Client: The target is an unannotated protein from Streptomyces.

Target sequence: MCINLYQDTDPQLAHKHGIAAAHHAGRLAVVRESAGYAAYRAGHYEVALKELRAAHRISGDVSSLPVMADCERGLGNPLKALNLAGSPEVKRLAKPEEIEMRIVAAGARRDLGELEAAVVTLTCKELNNETDEWALRLRYAYADALDAAGRKDEARQWFAKCAELDEEGFTDAAERAAE

Starting minibinder: GKNHLFSDDNRDGSGKVNIDIVLKRLEVLLEMLEEMLDELSDDDDEDDEEIEKLVKQAMKELKYLIKEIRKRR

Predicted complex (target, then binder):
């Protein structure tokens, strides 16, 4: 009866089962995130998004948000990409991923034909950074957005700033600066 | 011109996120999977066998993906 149910119920055993389930969920989250990136690189954006969402829900880890937003772009859903890029969780991104999300959001604006909005999205103080690993990529994205918006003189100036960071010539920035 | 990782000019089925960010995350995930495999092999619980299989499969896939990305750098 009621006494037997309470005698058979051990709160410490239930606690241990919850800890074990949490460990398995955590392992599954890592497995699913891994599969999500593989699908993303293969261009299987629906699969990638499903796996990355599931992993994010379990782990709470935000590092995949830029890839999730890019998957939405790949599926033809730029408004969903923008919604994700505007979510409060973006504030938890490390700087490289935060910059990448900004670039993805600008791309989503370009998907919508909103070329000046893409430029605005990339207009940030980080454009002045000359040393971090993401500096060249951000400047290049900004210059390219200016060019797409028809602001050719400004684009050439920013491609020249990219070329200053790209001494090894990984990009075509010097060529575009001369156009 | 040059093969160019930073262009965002079209959607042709390839991802546009900075591949260096993706590569760094894949390397972290591989380390996590390796640690998980060590933890699982210490335990003789049969319930762990299904998860261990999934972990090993994910590791194999991740190692292949990392190798392919590094070839393009």
């Amino acid at each position: 009866m009621c006494i037997n149910l309470y005698q058979d119920t051990d709160p410490q055993l239930a606690h241990k089962h919850g800890i074990a389930a949490a460990h398995h969920a955590g392992r599954l989250a890592v497995v699913r995130e891994s599969a999500g990136y593989a699908a993303y690189r293969a261009g299987h954006y629906e699969v990638a998004l499903k796996e990355l969402r599931a992993a994010h829900r379990i782990s709470g880890d935000v590092s995949s948000l830029p890839v999730m937003a890019d998957c939405e772009r790949g599926l033809g859903n730029p408004l969903k990409a923008l919604n994700l890029a505007g979510s409060p969780e973006v504030k938890r991104l490390a700087k490289p991923e935060e910059i990448e999300m900004r670039i993805v959001a600008a791309g989503a604006r370009r998907d919508l034909g909103e070329l000046e909005a893409a430029v605005v999205t990339l207009t940030c103080k980080e454009l002045n950074n000359e040393t971090d690993e993401w500096a060249l990529r951000l400047r290049y994205a900004y210059a390219d957005a200016l060019d797409a918006a028809g602001r050719k003189d400004e684009a050439r100036q920013w491609f020249a700033k990219c070329a200053e960071l790209d001494e090894e010539g990984f990009t075509d920035a010097a060529e575009r600066a001369a156009e | 011109g040059k093969n160019h990782l930073f262009s965002d000019d079209n959607r042709d089925g390839s991802g546009k996120v900075n591949i260096d960010i993706v590569l760094k995350r894949l390397e972290v995930l591989l380390e996590m999977l390796e640690e998980m495999l060590d933890e699982l092999s210490d335990d003789d619980d049969e319930d762990d066998e299904e998860i261990e299989k999934l972990v090993k499969q994910a590791m194999k896939e991740l190692k292949y993906l990392i190798k392919e990305i590094r070839k393009r750098r």

Consultant: All structures and binding changes here are computational predictions, not laboratory measurements.

Client: What happens when the binder gets K2H, K16Y, N18E and R25S?

Consultant: This mutant is a far poorer predicted binder than the starting design, our reference. It docks differently, losing the backbone hydrogen bonds from binder loop residues 16 and 18 to target Y40, D70, E100 and R137. In the first helix, serine cannot replace the salt bridges R25 made with target E33 and D61.

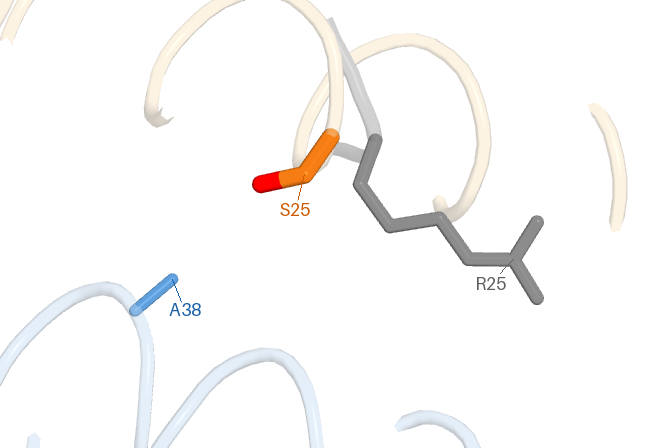
R25S near target A38, with the old binder overlaid on the new pose; old side chains are gray, new ones orange and target residues blue. Each close-up shows one of several predicted models, with close polar atoms joined by dashes; the text follows the consensus of the predictions, so the two can differ.

Client: What about D8E, L26Y, D48Q and L62F?

Consultant: The modelled interface deteriorates sharply, and no reliable pose emerges. Binder L26 and L62 rested against target Y37 and S34, so aromatic replacements may be too bulky, though no single mutation can be blamed.

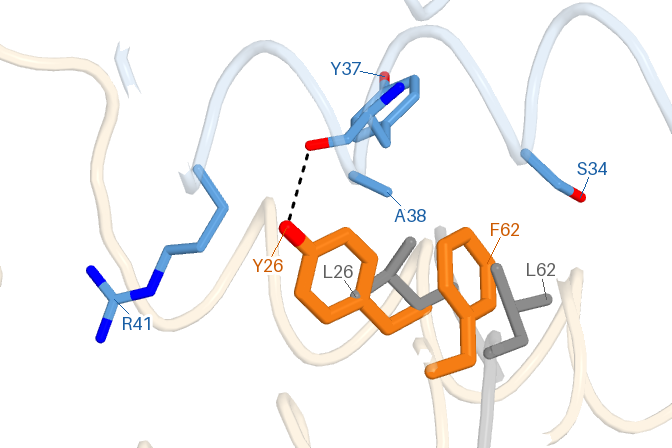
L26Y and L62F with target S34, Y37, A38 and R41.

Client: And D8E with N18L?

Consultant: The pair is predicted to weaken binding greatly. Position 8 makes no lasting contact either way. Leucine packs against target Y40 and E100, but the backbone hydrogen bond to E100 disappears, as do those from binder K16 and V17 to target R137 and Y40. The pose shifts, perhaps because this loop needs a small polar residue at 18.

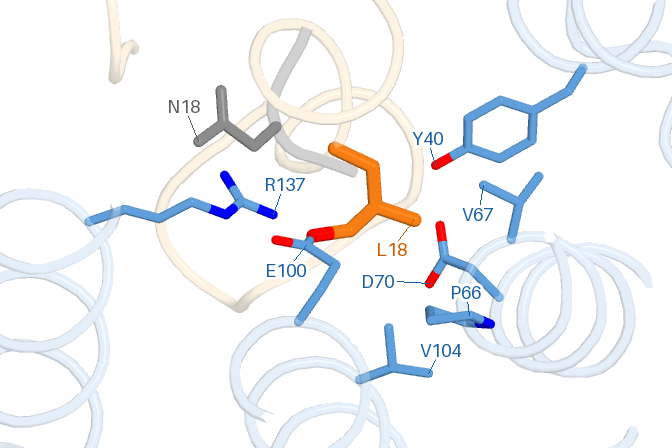
N18L among target Y40, D70, E100 and R137.

Client: How do R11W and L29R fare?

Consultant: They are computed to be highly unfavorable, leaving the binder's placement uncertain. R11 had no stable contact, whereas L29 lay against target E33 and Y37. A long, charged side chain may disrupt that helix packing.

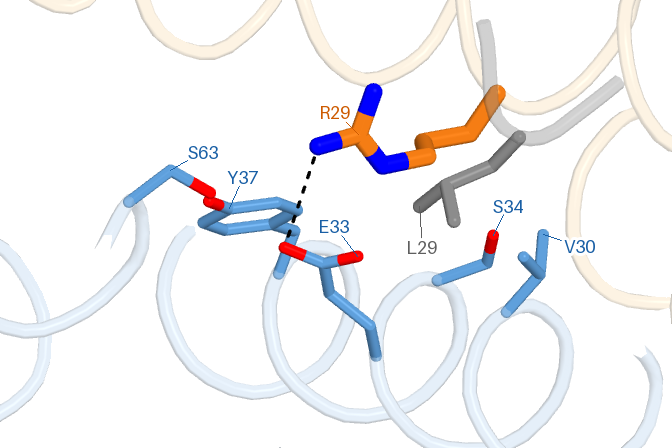
L29R near target V30, E33, S34 and Y37.

Client: Suppose we take F6Y and D8Y.

Consultant: That gives a poorer predicted binder. F6 nestled among target L136, R137, Y140 and T171, but tyrosine there only grazes target F170. The new binder Y8 reaches target Y140, apparently without making up the loss.

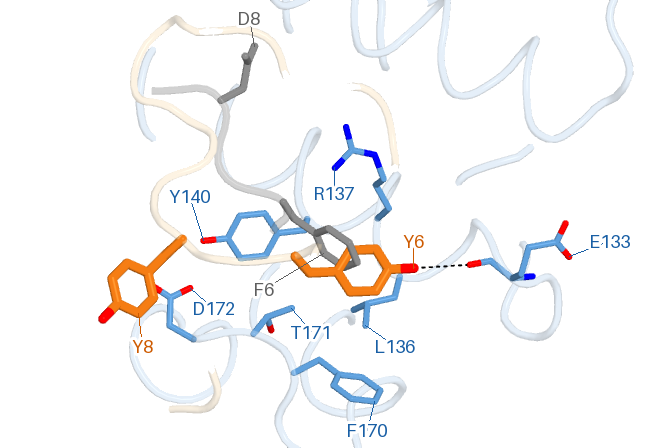
F6Y and D8Y near target L136, R137, Y140 and F170.

Client: What do N18Q, I19E, M36F and E39L do?

Consultant: Predicted binding weakens substantially. Binder E19 gains a salt bridge to target R41, and Q18 keeps the backbone bond to target E100. However, L39 gives up the salt bridge to target R27, F36 loses methionine's contact with target V30, and the pose shifts.

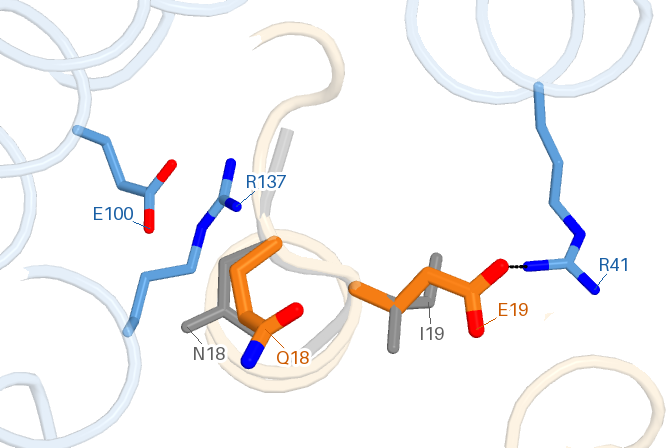
N18Q and I19E with target R41, E100 and R137.

Client: How about H4Y and V17I?

Consultant: The modelled interface deteriorates. Tyrosine loses histidine's hydrogen bond to target Y140 and its surrounding packing. Isoleucine still sits against target Y40, P66, V67 and D70, but lacks valine's E100 contact and backbone bond to Y40. Either mutation could be responsible.

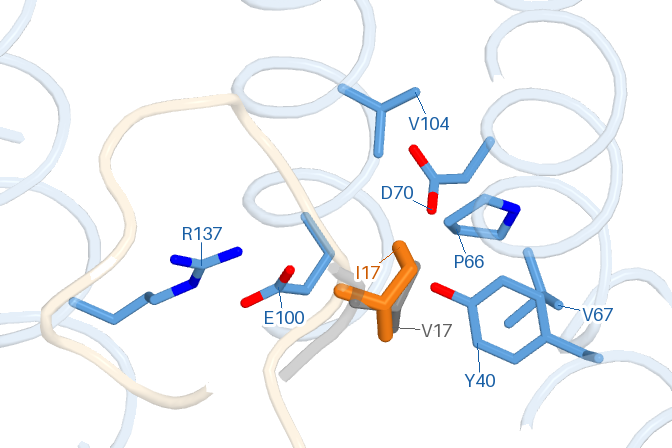
V17I among target Y40, P66, V67, D70 and E100.

Client: What comes of K2T, D8S, R11Y and L54W?

Consultant: The result is a much poorer predicted binder. Binder Y11 settles on target L136, R137, Y140 and T171, while binder F6 loses contacts there, suggesting one ring displaces the other. T2, S8 and W54 make no consistent contacts.

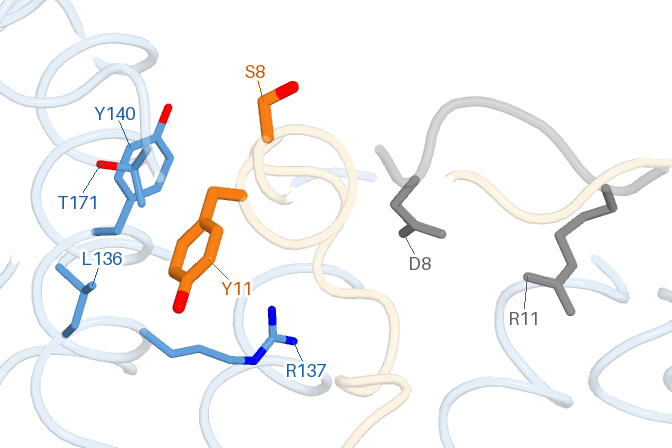
R11Y and D8S near target L136, R137, Y140 and T171, with the old binder overlaid.

Client: And K16E with L29I?

Consultant: This combination is computed to be unfavorable. Isoleucine preserves leucine's packing and adds target S34. Binder E16 keeps the backbone bond to target R137 but loses those to Y40 and D70, possibly because the acidic D70 repels it.

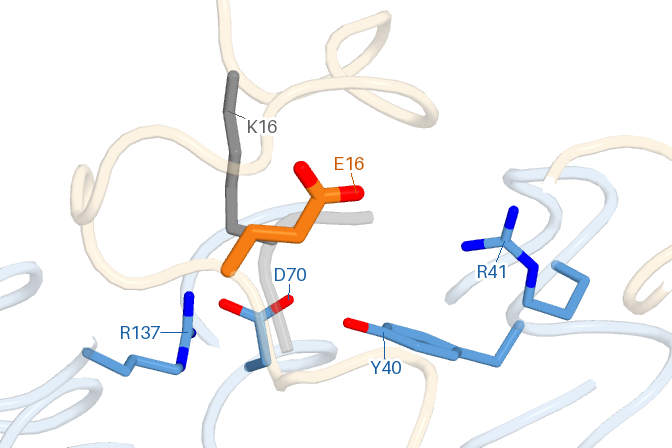
K16E near target Y40, R41, D70 and R137.

Client: What if L26Y is paired with L33P?

Consultant: The modelled interface deteriorates severely, with no dependable pose. The leucines packed against target Y37 and V30. Proline lacks the backbone hydrogen a helix needs and probably distorts this one, though tyrosine may also contribute.

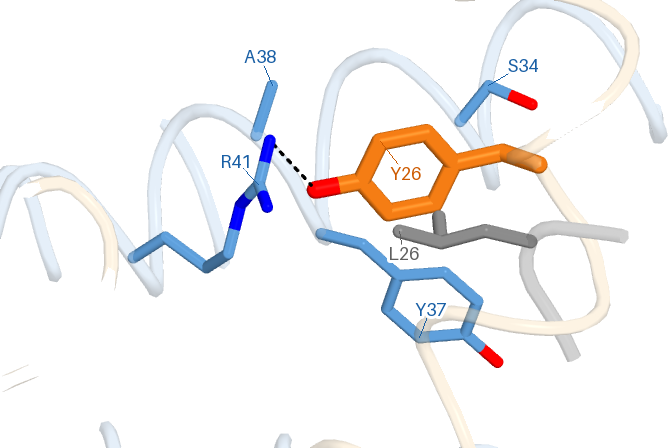
L26Y with target S34, Y37, A38 and R41.

Client: Where do G15M and N18D lead?

Consultant: They are predicted to strengthen binding, and this mutant becomes the reference. Glycine offered only a backbone bond to target Y45. Methionine bonds through its backbone to target R73 and packs against I103, A106, G107, R110 and A145, a largely nonpolar patch suited to its flexible side chain. Binder D18 keeps the backbone bond to target E100 despite their like charges, and lies against the positive R137. Binder S14 gains hydrogen bonds to target R137 and D144, while binder V17 leaves target Y40. The methionine packing is a plausible cause, but neither mutation is tested alone.

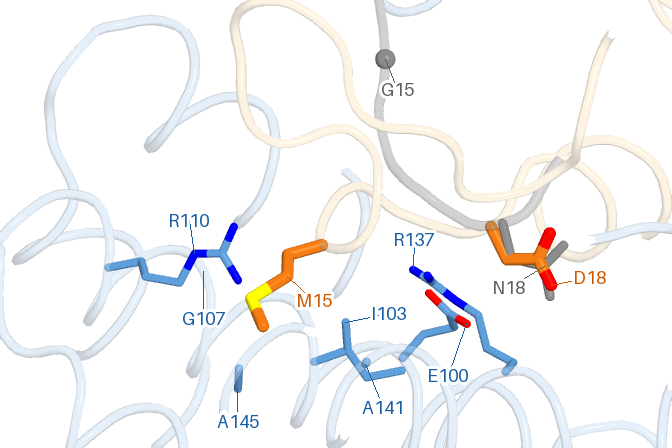
G15M and N18D with target E100, I103, G107, R110, R137 and A145, with the old binder overlaid.

Client: What do L5I and D12E do to that reference?

Consultant: Predicted binding is essentially unchanged, so neither is kept. Binder I5 merely brushes target F170. E12 loses aspartate's salt bridge to target R73 but also escapes the like charge of target D111, and these effects may cancel.

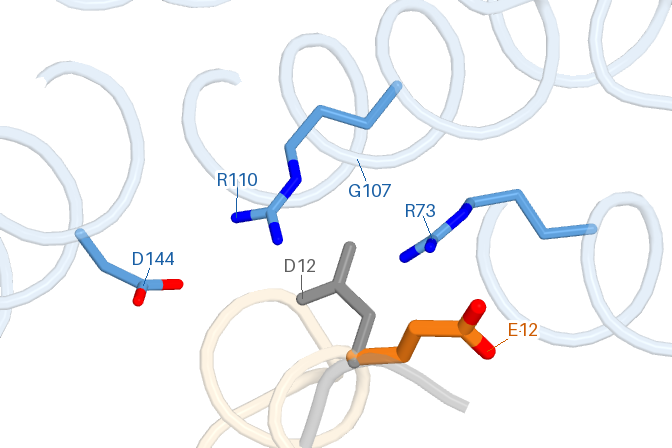
D12E near target R73, G107, R110 and D144.

Client: How does I21T with E39L turn out?

Consultant: It is a far poorer predicted binder and adopts another pose. The smaller, polar threonine loses isoleucine's packing on target P96 and E100, and leucine again removes the salt bridge to target R27.

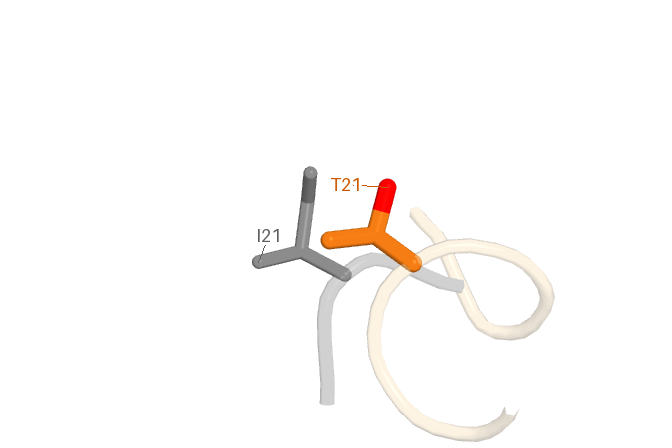
I21T with the old binder overlaid, and no target residue near enough to draw.

Client: Take S7D, V17A, R25K and L33V.

Consultant: These are computed to be strongly unfavorable, and the binder docks differently. Binder A17 abandons target P66, V67 and D70, while V33 moves from target V30 to V31. K25 retains the charge but none of arginine's contacts, hinting that arginine's reach and multiple hydrogen-bond donors matter.

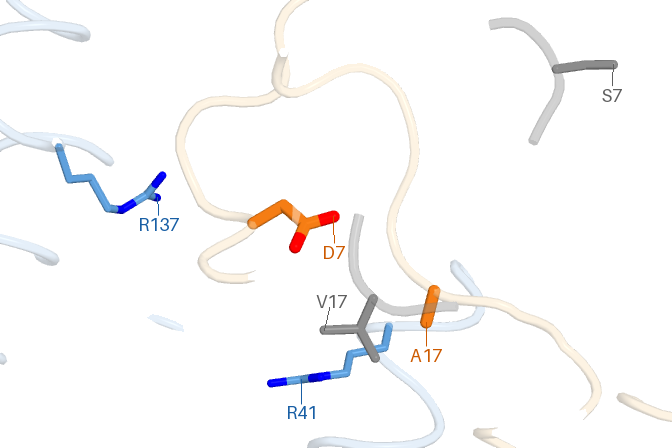
V17A and S7D near target R41 and R137, with the old binder overlaid.

Client: What about F6W and I69W?

Consultant: They are predicted to weaken binding. Binder W6 keeps phenylalanine's contacts and adds target L136, and W69 packs on target Y40 and R41. Meanwhile, binder I19 loses target R41 and binder L54 loses target V31, so the added bulk may displace existing packing.

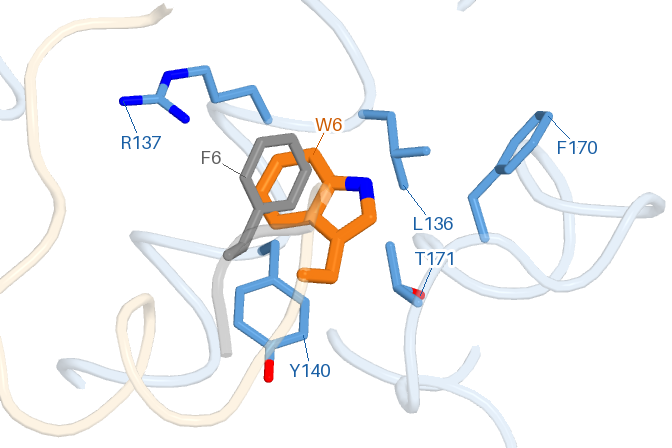
F6W among target L136, R137, Y140, F170 and T171.

Client: And L5V with K24E?

Consultant: The modelled interface deteriorates greatly. In a different pose, binder V5 takes backbone bonds to target Y40, D70 and R137, where the loop around position 16 belonged. E24 might be repelled by target E133, but lysine only skimmed that residue, so the contacts explain little.

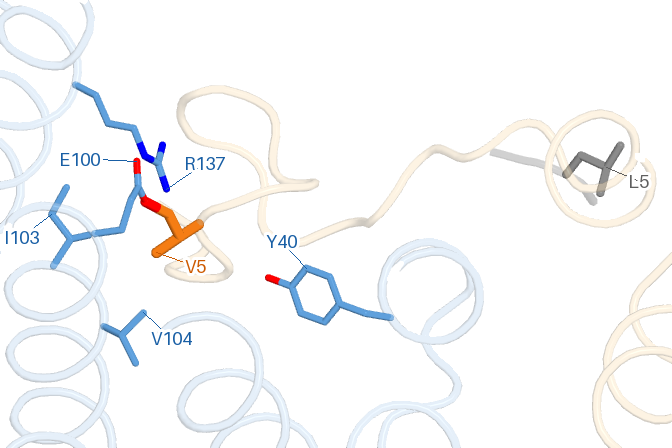
L5V near target Y40, E100, V104 and R137, with the old binder overlaid.

Client: How do K16Q and D18E compare?

Consultant: They make a much poorer predicted binder. The backbone bonds to target R137 and E100 vanish, the pose shifts, and binder M15 loses target I103 and A145. Glutamate, glutamine and leucine at 18 all accompany large predicted losses, suggesting a need for a short polar side chain, though other mutations are always present.

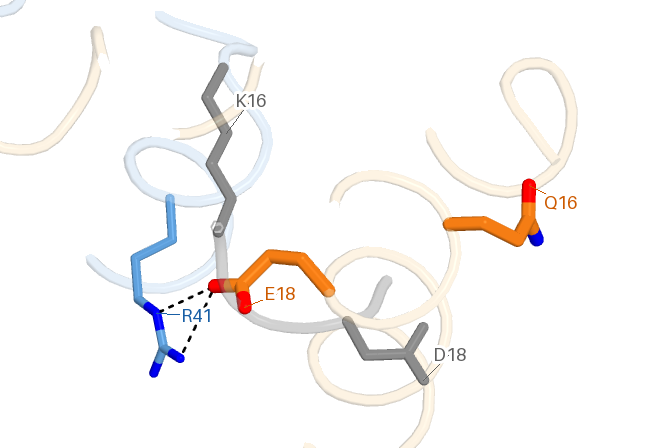
D18E and K16Q near target R41, with the old binder overlaid.

Client: What is the effect of G1S, N10K, D43E and D48N?

Consultant: The modelled interface improves, and all four are kept. Binder E43, longer than aspartate, reaches target R27 to form a salt bridge alongside binder E39. S1 and K10 have no persistent contacts, and N48 only grazes target H24. The new bridge is a likely contributor, but is not isolated.

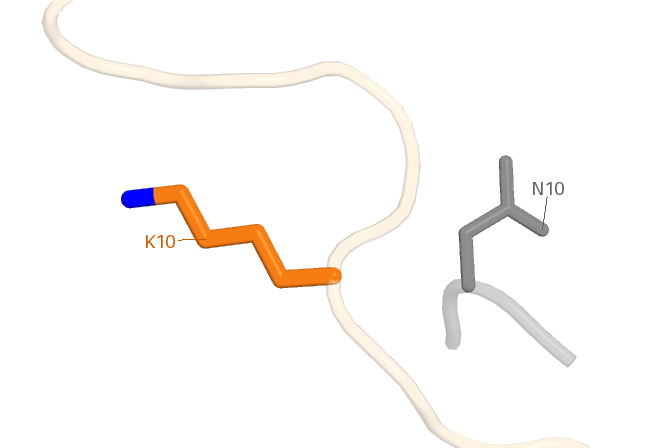
N10K with the old binder overlaid, and no target residue near enough to draw.

Client: Which design is best overall?

Consultant: That last mutant, carrying G1S, N10K, G15M, N18D, D43E and D48N. It is a better predicted binder than the start, with a confidently modelled interface.

Final sequence: SKNHLFSDDKRDGSMKVDIDIVLKRLEVLLEMLEEMLDELSDEDDEDNEEIEKLVKQAMKELKYLIKEIRKRR

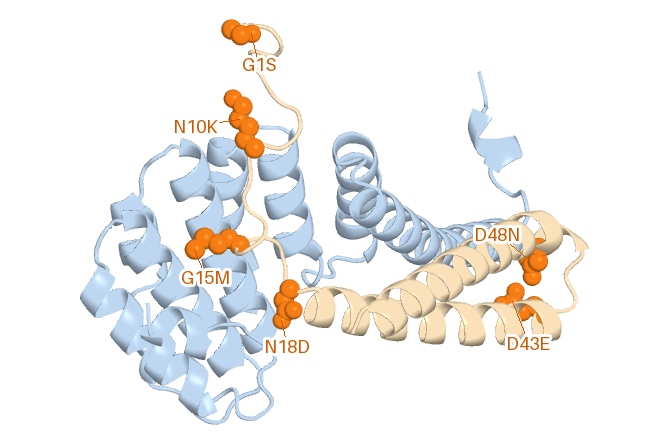
The final complex, with the target pale blue, the binder pale orange and mutated side chains as orange spheres.

Client: So what does this target want from a binder?

Consultant: The predictions favor a closely fitted loop followed by a well-packed helix. In the binder's loop, that means methionine at 15 on the target patch around I103 and A145, valine at 17 against target P66 and V67, and a short polar residue at 18. The backbones of binder K16 and D18 should keep their hydrogen bonds to target R137 and E100.

Along the first helix, the predictions favor aliphatic side chains: I21 on target P96, L26 and L29 on target Y37, and L33 and M36 on target V30. Binder L62 and L65 add packing from the second helix. Charges should complement the target, with arginine at 25 facing its E33 and D61, and glutamates at 39 and 43 facing its R27.

Since the mutations all come in groups, the cautions are inferences: avoid longer side chains at 18, replacing K16 or R25, shrinking 17 or 21, removing the acid at 39, and adding bulky rings or proline to the helical contact face.